# Designing a nanobody against a Nocardia nitroreductase

This site on a nitroreductase from Nocardia posed a problem of mixed chemistry. Acidic and basic residues lay among threonines, proline and valine, spread over strands, loops and helices. A binder had to cover the nonpolar patches while compensating any polar groups it took out of water.

All structures and outcomes here were computed, and none was tested by experiment.

Target sequence: MERIFAGLNASLYRVSGGKLGGRLGKAPILLLTTVGRKSGQRRTSPLLYRQEGDRYLIAGSHRGTPTHPDWVLNLRANPDAEVQINSKTIPVTATELSPAERDAAWPGLDAMYPSFADYRSKTDRTIPIFALVPRSDGSAGPR

Starting nanobody (VHH): DVQLQASGGGSVQAGGSLRLSCVASQNIPSNANVGWYRQVPGSQRERVALIGYGGIRYAGSVEGRFTISRDNAKNSIYLQMNNLKPEDSAVYYCRAVYLKEYWGQGTQVTVSS

Folding the sequences together gives this model.
């Protein structure tokens, strides 16, 4: 069920440049593409995000189930990823927030999408938060 | 902001070793992704080594020969490069990602046959 809805939402998002499937209520959605840790294949997931300065916060809530979503495990194995935000595709590197940083980030995420608090109450699993930081693909670095 | 200063490059013969160092101007949190990249003229930078949450990763071409390490007390990231080959010749850049992406200036490594 969840994979079918995620796949359909990603397709609508991709075709429309985020005009369809780009929000859940007021909460904005991005498409995250990770490298599958087992298959090596690209995997795309639509995720709620909160922009914080130059970075995007995403939470591995998995609707409060006891297991991490695959993209969490994929980012832990290879933090280089790609996001589509509306019509733009941006290479990113994921940094998992520390416990203190995660605790500080939840109020903003909860304000954006109150169900996050419910998801945390459903599981003993610590729900991770990742910061997605835009990556300069070598064009910004050499001197 | 954080400034990264890479050093330790130089010229060696094939089979030789070098140790690169990268010193940050201020503390880099332990959860930051830190790594080394390299670039030859006309190509994109390629990741050589990474320390991230999931552990240490290497490019296949350097695995078993290079070792990345990190000393948080010294704000430093290292790359020990053993059994160097001519194809390892490149400008090596250190990188740290936490709030923003930070790159070092680069240090040249030249391996002659």
């Amino acid at each position: 069920m969840e994979r079918i809805f995620a796949g359909l939402n990603a397709s609508l998002y991709r075709v429309s440049g985020g005009k369809l499937g780009g929000r859940l209520g007021k909460a904005p959605i991005l498409l995250l593409t990770t490298v599958g840790r087992k298959s090596g294949q690209r995997r795309t997931s639509p995720l709620l995000y909160r922009q914080e300065g130059d970075r995007y916060l995403i939470a591995g809530s998995h609707r409060g189930t006891p297991t991490h979503p695959d993209w969490v495990l994929n980012l832990r194995a290879n933090p280089d990823a790609e996001v589509q935000i509306n019509s733009k595709t941006i290479p990113v590197t994921a940094t998992e927030l520390s416990p203190a940083e995660r605790d500080a980030a939840w109020p903003g995420l909860d304000a954006m999408y109150p169900s996050f608090a419910d998801y945390r109450s459903k599981t003993d699993r610590t729900i991770p938060i990742f910061a997605l930081v835009p990556r300069s693909d070598g064009s910004a670095g050499p001197r | 902001d954080v400034q990264l200063q890479a050093s330790g490059g130089g010229s060696v013969q094939a089979g030789g070793s070098l140790r690169l160092s990268c010193v940050a101007s201020q503390n880099i949190p332990s959860n930051a992704n830190v790594g080394w990249y390299r670039q030859v003229p006309g190509s994109q930078r390629e990741r050589v080594a990474l320390i991230g949450y999931g552990g240490i990763r290497y490019a296949g071409s350097v695995e078993g020969r290079f070792t990345i390490s990190r000393d948080n007390a010294k704000n430093s990231i290292y790359l020990q490069m053993n059994n160097l080959k001519p194809e390892d010749s490149a400008v090596y850049y250190c990188r740290a990602v936490y709030l923003k992406e930070y790159w070092g200036q680069g240090t040249q490594v030249t391996v002659s046959s």

Numbering runs sequentially along each chain, without an antibody scheme. Every edit was made in the binder, and each round was compared with the parent sequence, the best design up to then.

## Round 1

In silico, Gly54→Pro, Arg95→Gly and Tyr98→Trp left affinity on par with the parent sequence, which was kept. In CDR2, proline replaced a backbone hydrogen bond to target Arg76 with packing. In CDR3, Gly95 gave up arginine's salt bridge to target Asp80, hydrogen bond to Thr93 and packing on Arg135, while Trp98 gained a hydrogen bond involving the backbone with target Arg55. Gains and losses may have cancelled.

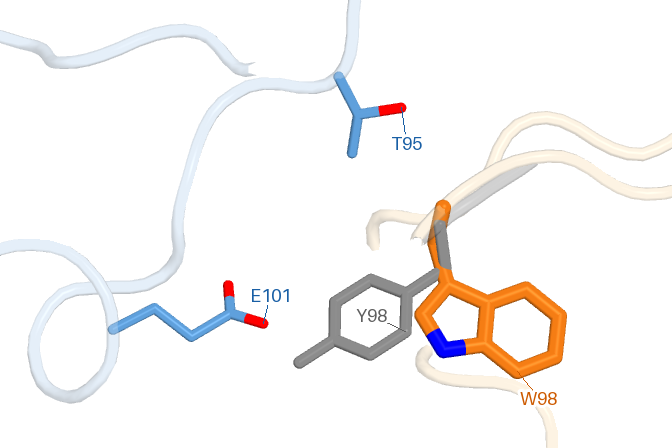
Tyr98→Trp near target Thr95 and Glu101, with the old side chain gray, the new one orange and target residues blue. These views use one predicted model apiece and draw its polar contacts as dashes; the text follows the consensus of the predictions, so the two can differ.

## Round 2

According to the model, Gly54→Lys with Lys100→Arg likely diminished binding. No reliable pose emerged. Lysine may have been repelled by target Arg76, although the CDR3 edit, at a position that had only grazed target Asp54 and Val133, could also have contributed.

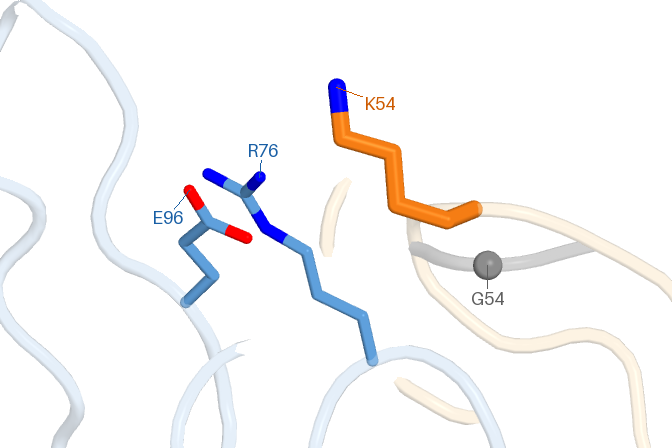
Gly54→Lys near target Arg76 and Glu96.

## Round 3

For Gly54→Met, Arg95→Tyr and Tyr98→Asp, predicted affinity went down. The model could not place this variant with confidence. Tyrosine could not reproduce arginine's salt bridge to target Asp80, but the three edits could not be judged separately.

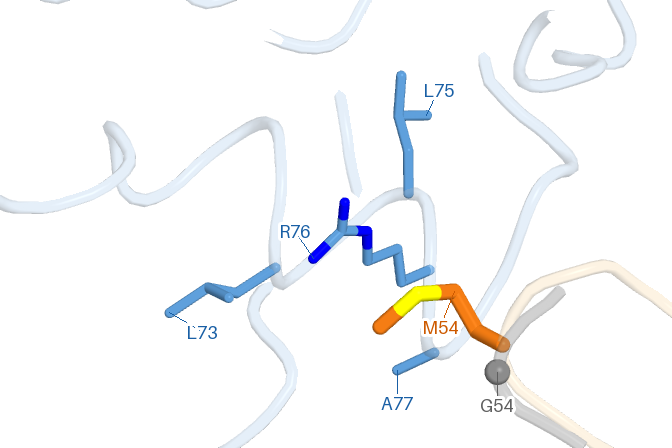
Gly54→Met laid onto the parent's pose, near target Leu73, Leu75, Arg76 and Ala77.

## Round 4

Asn33→His was predicted to make a far looser binder. In CDR1, asparagine had rested against target Pro79 and Thr93 and hydrogen-bonded to Thr95 and the Ala94 backbone. Histidine yielded no dependable pose, perhaps because its ring was too bulky for that space.

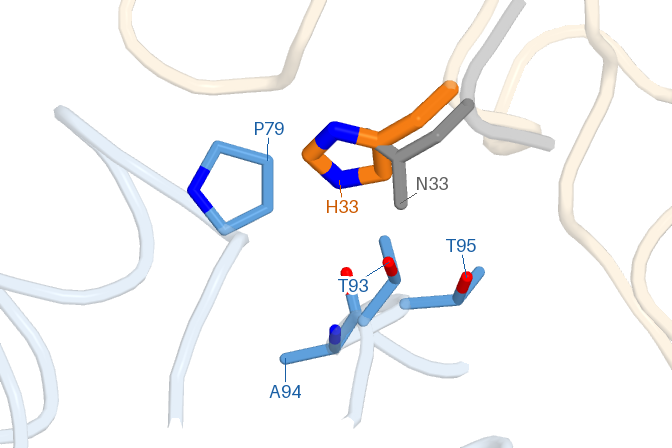
Asn33→His among target Pro79, Thr93, Ala94 and Thr95.

## Round 5

Against the target, Tyr98→Glu with Glu101→Asp made for a much worse binder in the model, with no settled pose. In CDR3, Glu101 had hydrogen-bonded to the side chain and backbone of target Ser136. The shorter aspartate may have fallen short, or a charge at binder position 98 may have been unwelcome.

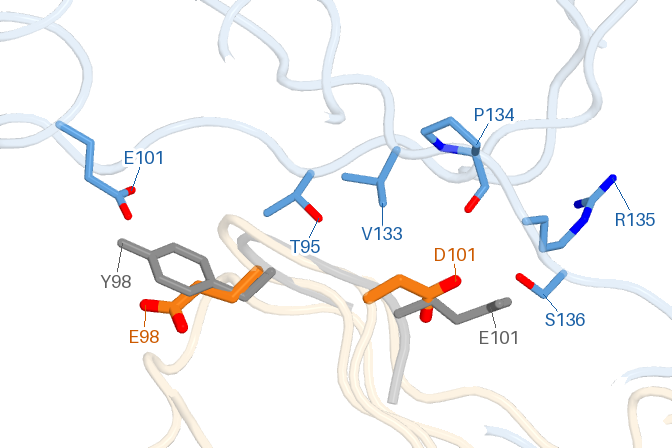
Glu101→Asp and Tyr98→Glu near target Thr95, Glu101, Val133, Arg135 and Ser136.

## Round 6

With Gly54→His and Tyr98→Phe, computed affinity improved, and this variant became the parent sequence. Glycine had offered only its backbone, whereas histidine packed against and hydrogen-bonded to target Arg76 and Glu96. Its ring can both donate and accept hydrogen bonds, which plausibly suited these oppositely charged neighbours. Phe98 gained a backbone hydrogen bond with target Arg55, while binder Tyr53 lost its packing on Arg76. Neither edit could claim the gain alone.

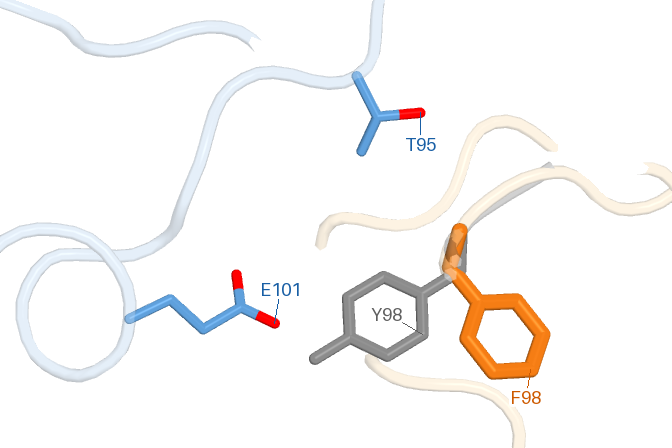
Tyr98→Phe near target Thr95 and Glu101.

## Round 7

The model indicated that Asn33→Val likely enhanced binding, and the edit was carried forward. Valine surrendered asparagine's hydrogen bonds but packed against target Pro79, Thr93 and Thr95. Binder Val97 likewise exchanged its backbone hydrogen bond with Thr95 for packing. Threonines carry methyl groups, so this polar-looking patch apparently preferred a compact hydrophobic partner.

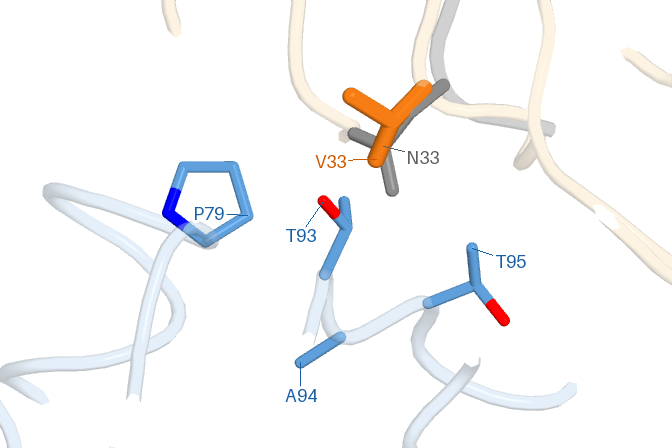
Asn33→Val among target Pro79, Thr93, Ala94 and Thr95.

## Round 8

For Val33→Asn with Arg57→Lys, predicted affinity fell. Asparagine regained its hydrogen bonds, but packing on target Thr95 disappeared. In CDR2, lysine traded arginine's contact with target Asn78 for packing and a hydrogen bond to the Ala77 backbone. Added hydrogen bonds apparently did not repay the lost packing, consistent with round 7.

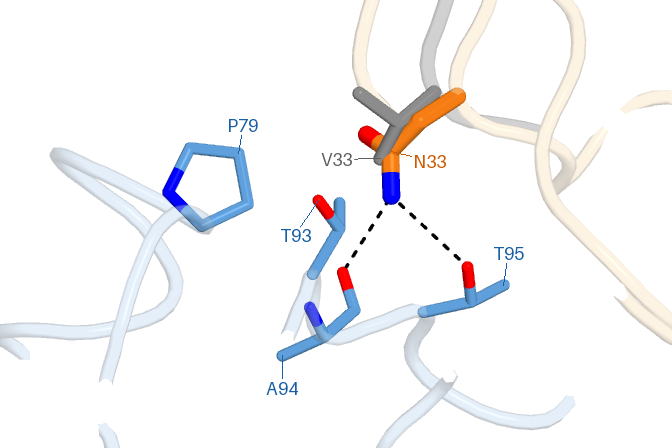
Val33→Asn among target Pro79, Thr93, Ala94 and Thr95.

## Round 9

Gly52→Ser, Tyr53→Gln and Arg57→Val, all in CDR2, were predicted to make a tighter binder, which became the parent sequence. Gln53 replaced tyrosine's packing on target Glu96 with a hydrogen bond to its backbone. Ser52 and Val57 only brushed the target around Pro79, and His54 lost its hydrogen bond to target Arg76. In the framework, Tyr37 now packed on target Arg135 and Gln44 hydrogen-bonded to Asp137, suggesting that the edits together reseated the nanobody slightly.

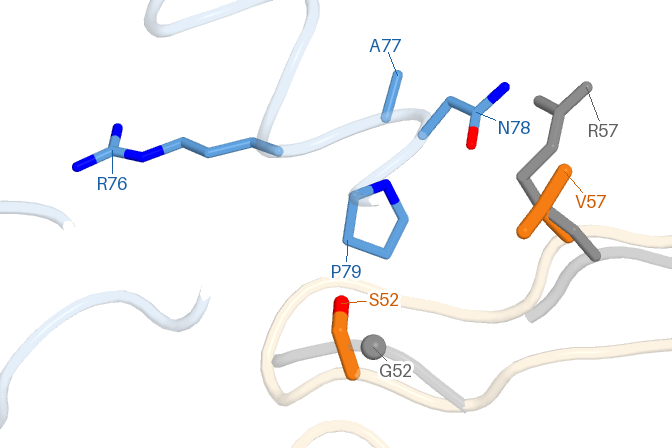
Arg57→Val and Gly52→Ser near target Arg76, Ala77, Asn78 and Pro79.

## Round 10

Asn31→Gly, Val33→Ser and His54→Asp made for a far worse binder in the prediction, leaving no trustworthy pose. Glycine removed the CDR1 side chain that had hydrogen-bonded to target Glu101 and the Glu96 backbone. Serine offered less nonpolar surface than valine, and aspartate may have repelled target Glu96.

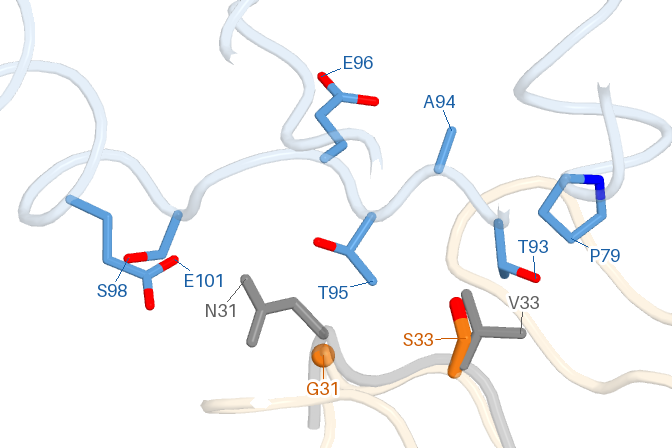
Val33→Ser and Asn31→Gly laid onto the parent's pose, near target Pro79, Thr93, Thr95, Glu96 and Glu101.

## Round 11

In silico, affinity declined sharply with Asn31→Tyr and Ser52→Ile. Tyrosine kept a hydrogen bond to target Glu101 and packed on Ser98, but lost the bond to the Glu96 backbone. Isoleucine packed on target Pro79, and His54 again bonded to Arg76. However, the framework contacts with target Arg135 and Asp137 vanished, so larger side chains may have disturbed the seating.

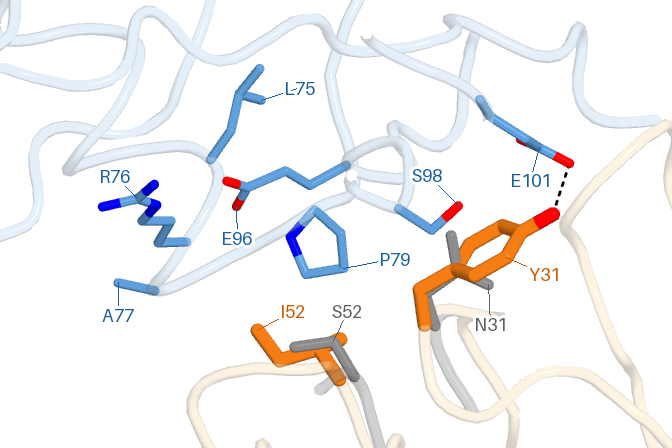
Asn31→Tyr and Ser52→Ile near target Arg76, Pro79, Glu96, Ser98 and Glu101.

## Round 12

By the model's account, Gln53→Tyr with His54→Gly likely diminished binding greatly. These reversions removed both residues' hydrogen bonds to target Glu96, leaving tyrosine packed against it and glycine hardly reaching Arg76. Ser52 gained packing on target Pro79, but the same framework contacts were lost. The Gln53 and His54 pair thus appeared important.

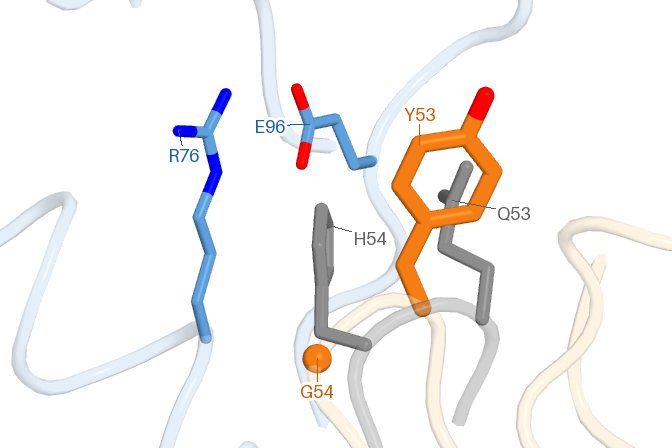
His54→Gly and Gln53→Tyr near target Arg76 and Glu96.

## Round 13

For His54→Gln, Arg95→Gly and Phe98→Gly, predicted affinity dropped steeply, and the pose was uncertain. The edits removed the ring lying against target Arg76 and the arginine contacting Thr93 and Arg135. Two new glycines may also have made CDR3 too flexible.

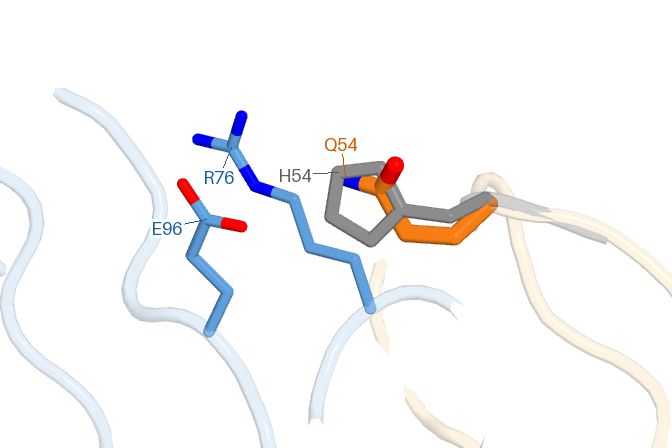
His54→Gln laid onto the parent's pose, near target Arg76 and Glu96.

## Round 14

Ser52→Asp, Arg95→His and Glu101→Asp were expected to make a much looser binder. No convincing pose was found. Shorter side chains may have missed target Thr93 and Ser136, while Asp52 added a charge where serine had made only slight contact.

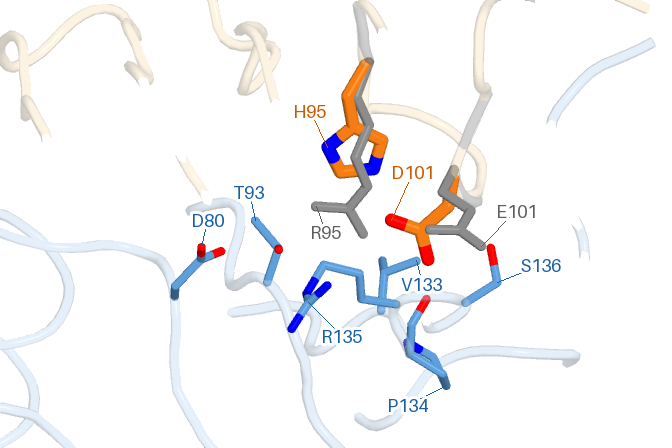
Glu101→Asp and Arg95→His laid onto the parent's pose, near target Asp80, Thr93, Arg135 and Ser136.

## Round 15

Against the target, Asn31→Thr, Val57→Ile and Arg95→Ser made for a far poorer modelled binder, which adopted a different pose. Thr31 and Ser95 held no persistent contacts, and Ile57 merely grazed target Pro107. Losing the hydrogen bonds of Asn31 and Arg95 plausibly released the original arrangement.

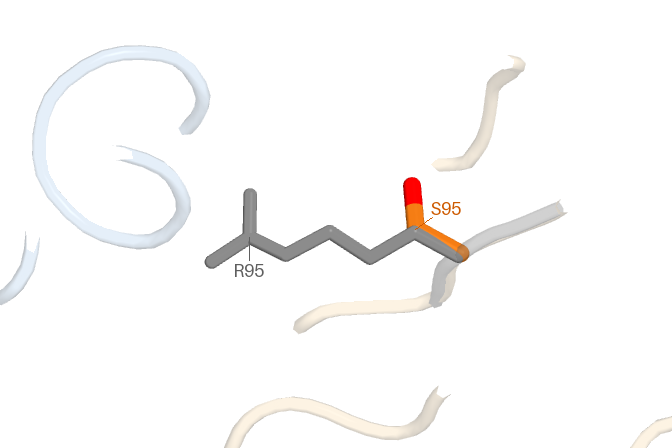
Arg95→Ser with the old binder laid onto the new pose, where no target residue is close enough to draw.

## Round 16

With Arg95→Asn alone, computed affinity declined steeply and no pose was secure. Despite the nearby like charge, arginine had packed on target Arg135 while hydrogen-bonding to Thr93, and asparagine probably lacked the reach. Yet glycine had been tolerated here in round 1, so the need for arginine may have depended on the surrounding sequence.

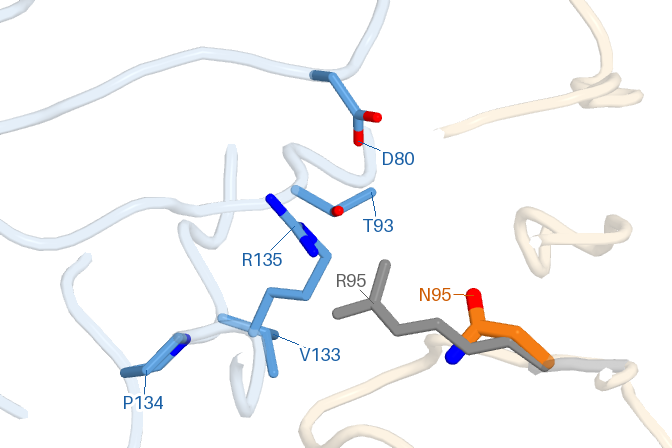
Arg95→Asn laid onto the parent's pose, near target Asp80, Thr93 and Arg135.

## Round 17

The model suggested that Val33→Asn, Ser52→Gly and His54→Gly greatly weakened binding. The starting hydrogen bonds to target Ala94, Thr95 and Arg76 returned, while Gly52 made no lasting contact. Packing on target Thr95, histidine's bond to Glu96 and the framework contacts with Arg135 and Asp137 were lost, and probably mattered more.

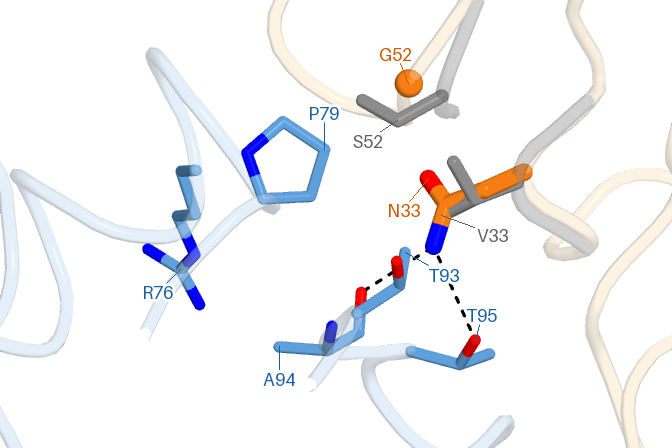
Val33→Asn and Ser52→Gly near target Arg76, Pro79, Thr93, Ala94 and Thr95.

## What this target wants from a binder

The best design came from round 9 and carried Asn33→Val, Gly52→Ser, Tyr53→Gln, Gly54→His, Arg57→Val and Tyr98→Phe. It was predicted to bind far better than the start, with a confidently modelled interface.

Final sequence: DVQLQASGGGSVQAGGSLRLSCVASQNIPSNAVVGWYRQVPGSQRERVALISQHGIVYAGSVEGRFTISRDNAKNSIYLQMNNLKPEDSAVYYCRAVFLKEYWGQGTQVTVSS

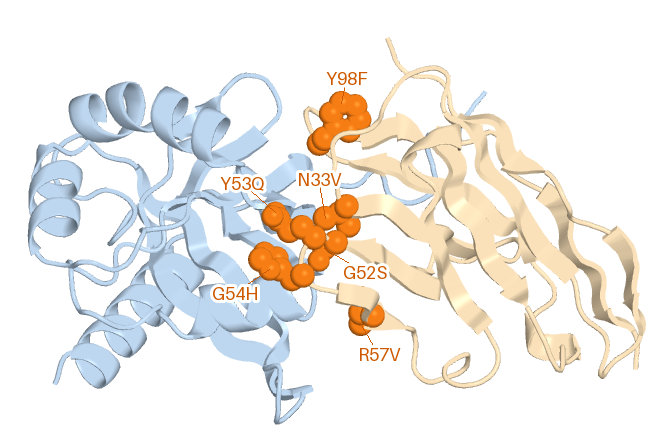
The final complex, with the target pale blue, the binder pale orange and side chains that differ from the start as orange spheres.

The predictions favored compact hydrophobic side chains, binder Val33 and Val97, over the patch formed by target Pro79, Thr93, Thr95 and Val133. Around target Arg76, Glu96 and Glu101, they favored neutral hydrogen-bonding partners: binder Asn31, Gln53 and His54. Long side chains, binder Arg95 and Glu101, reached target Thr93, Arg135 and Ser136. Phe98 held target Arg55 through a backbone hydrogen bond, and framework Tyr37 and Gln44 engaged target Asp80, Arg135 and Asp137.

The clearest things to avoid were histidine at binder position 33 and shortening Arg95 to asparagine. Charges at binder positions 54 or 98, larger or acidic residues at 52, replacing Asn31 and shortening Glu101 were also disfavored, though only in combination with other edits.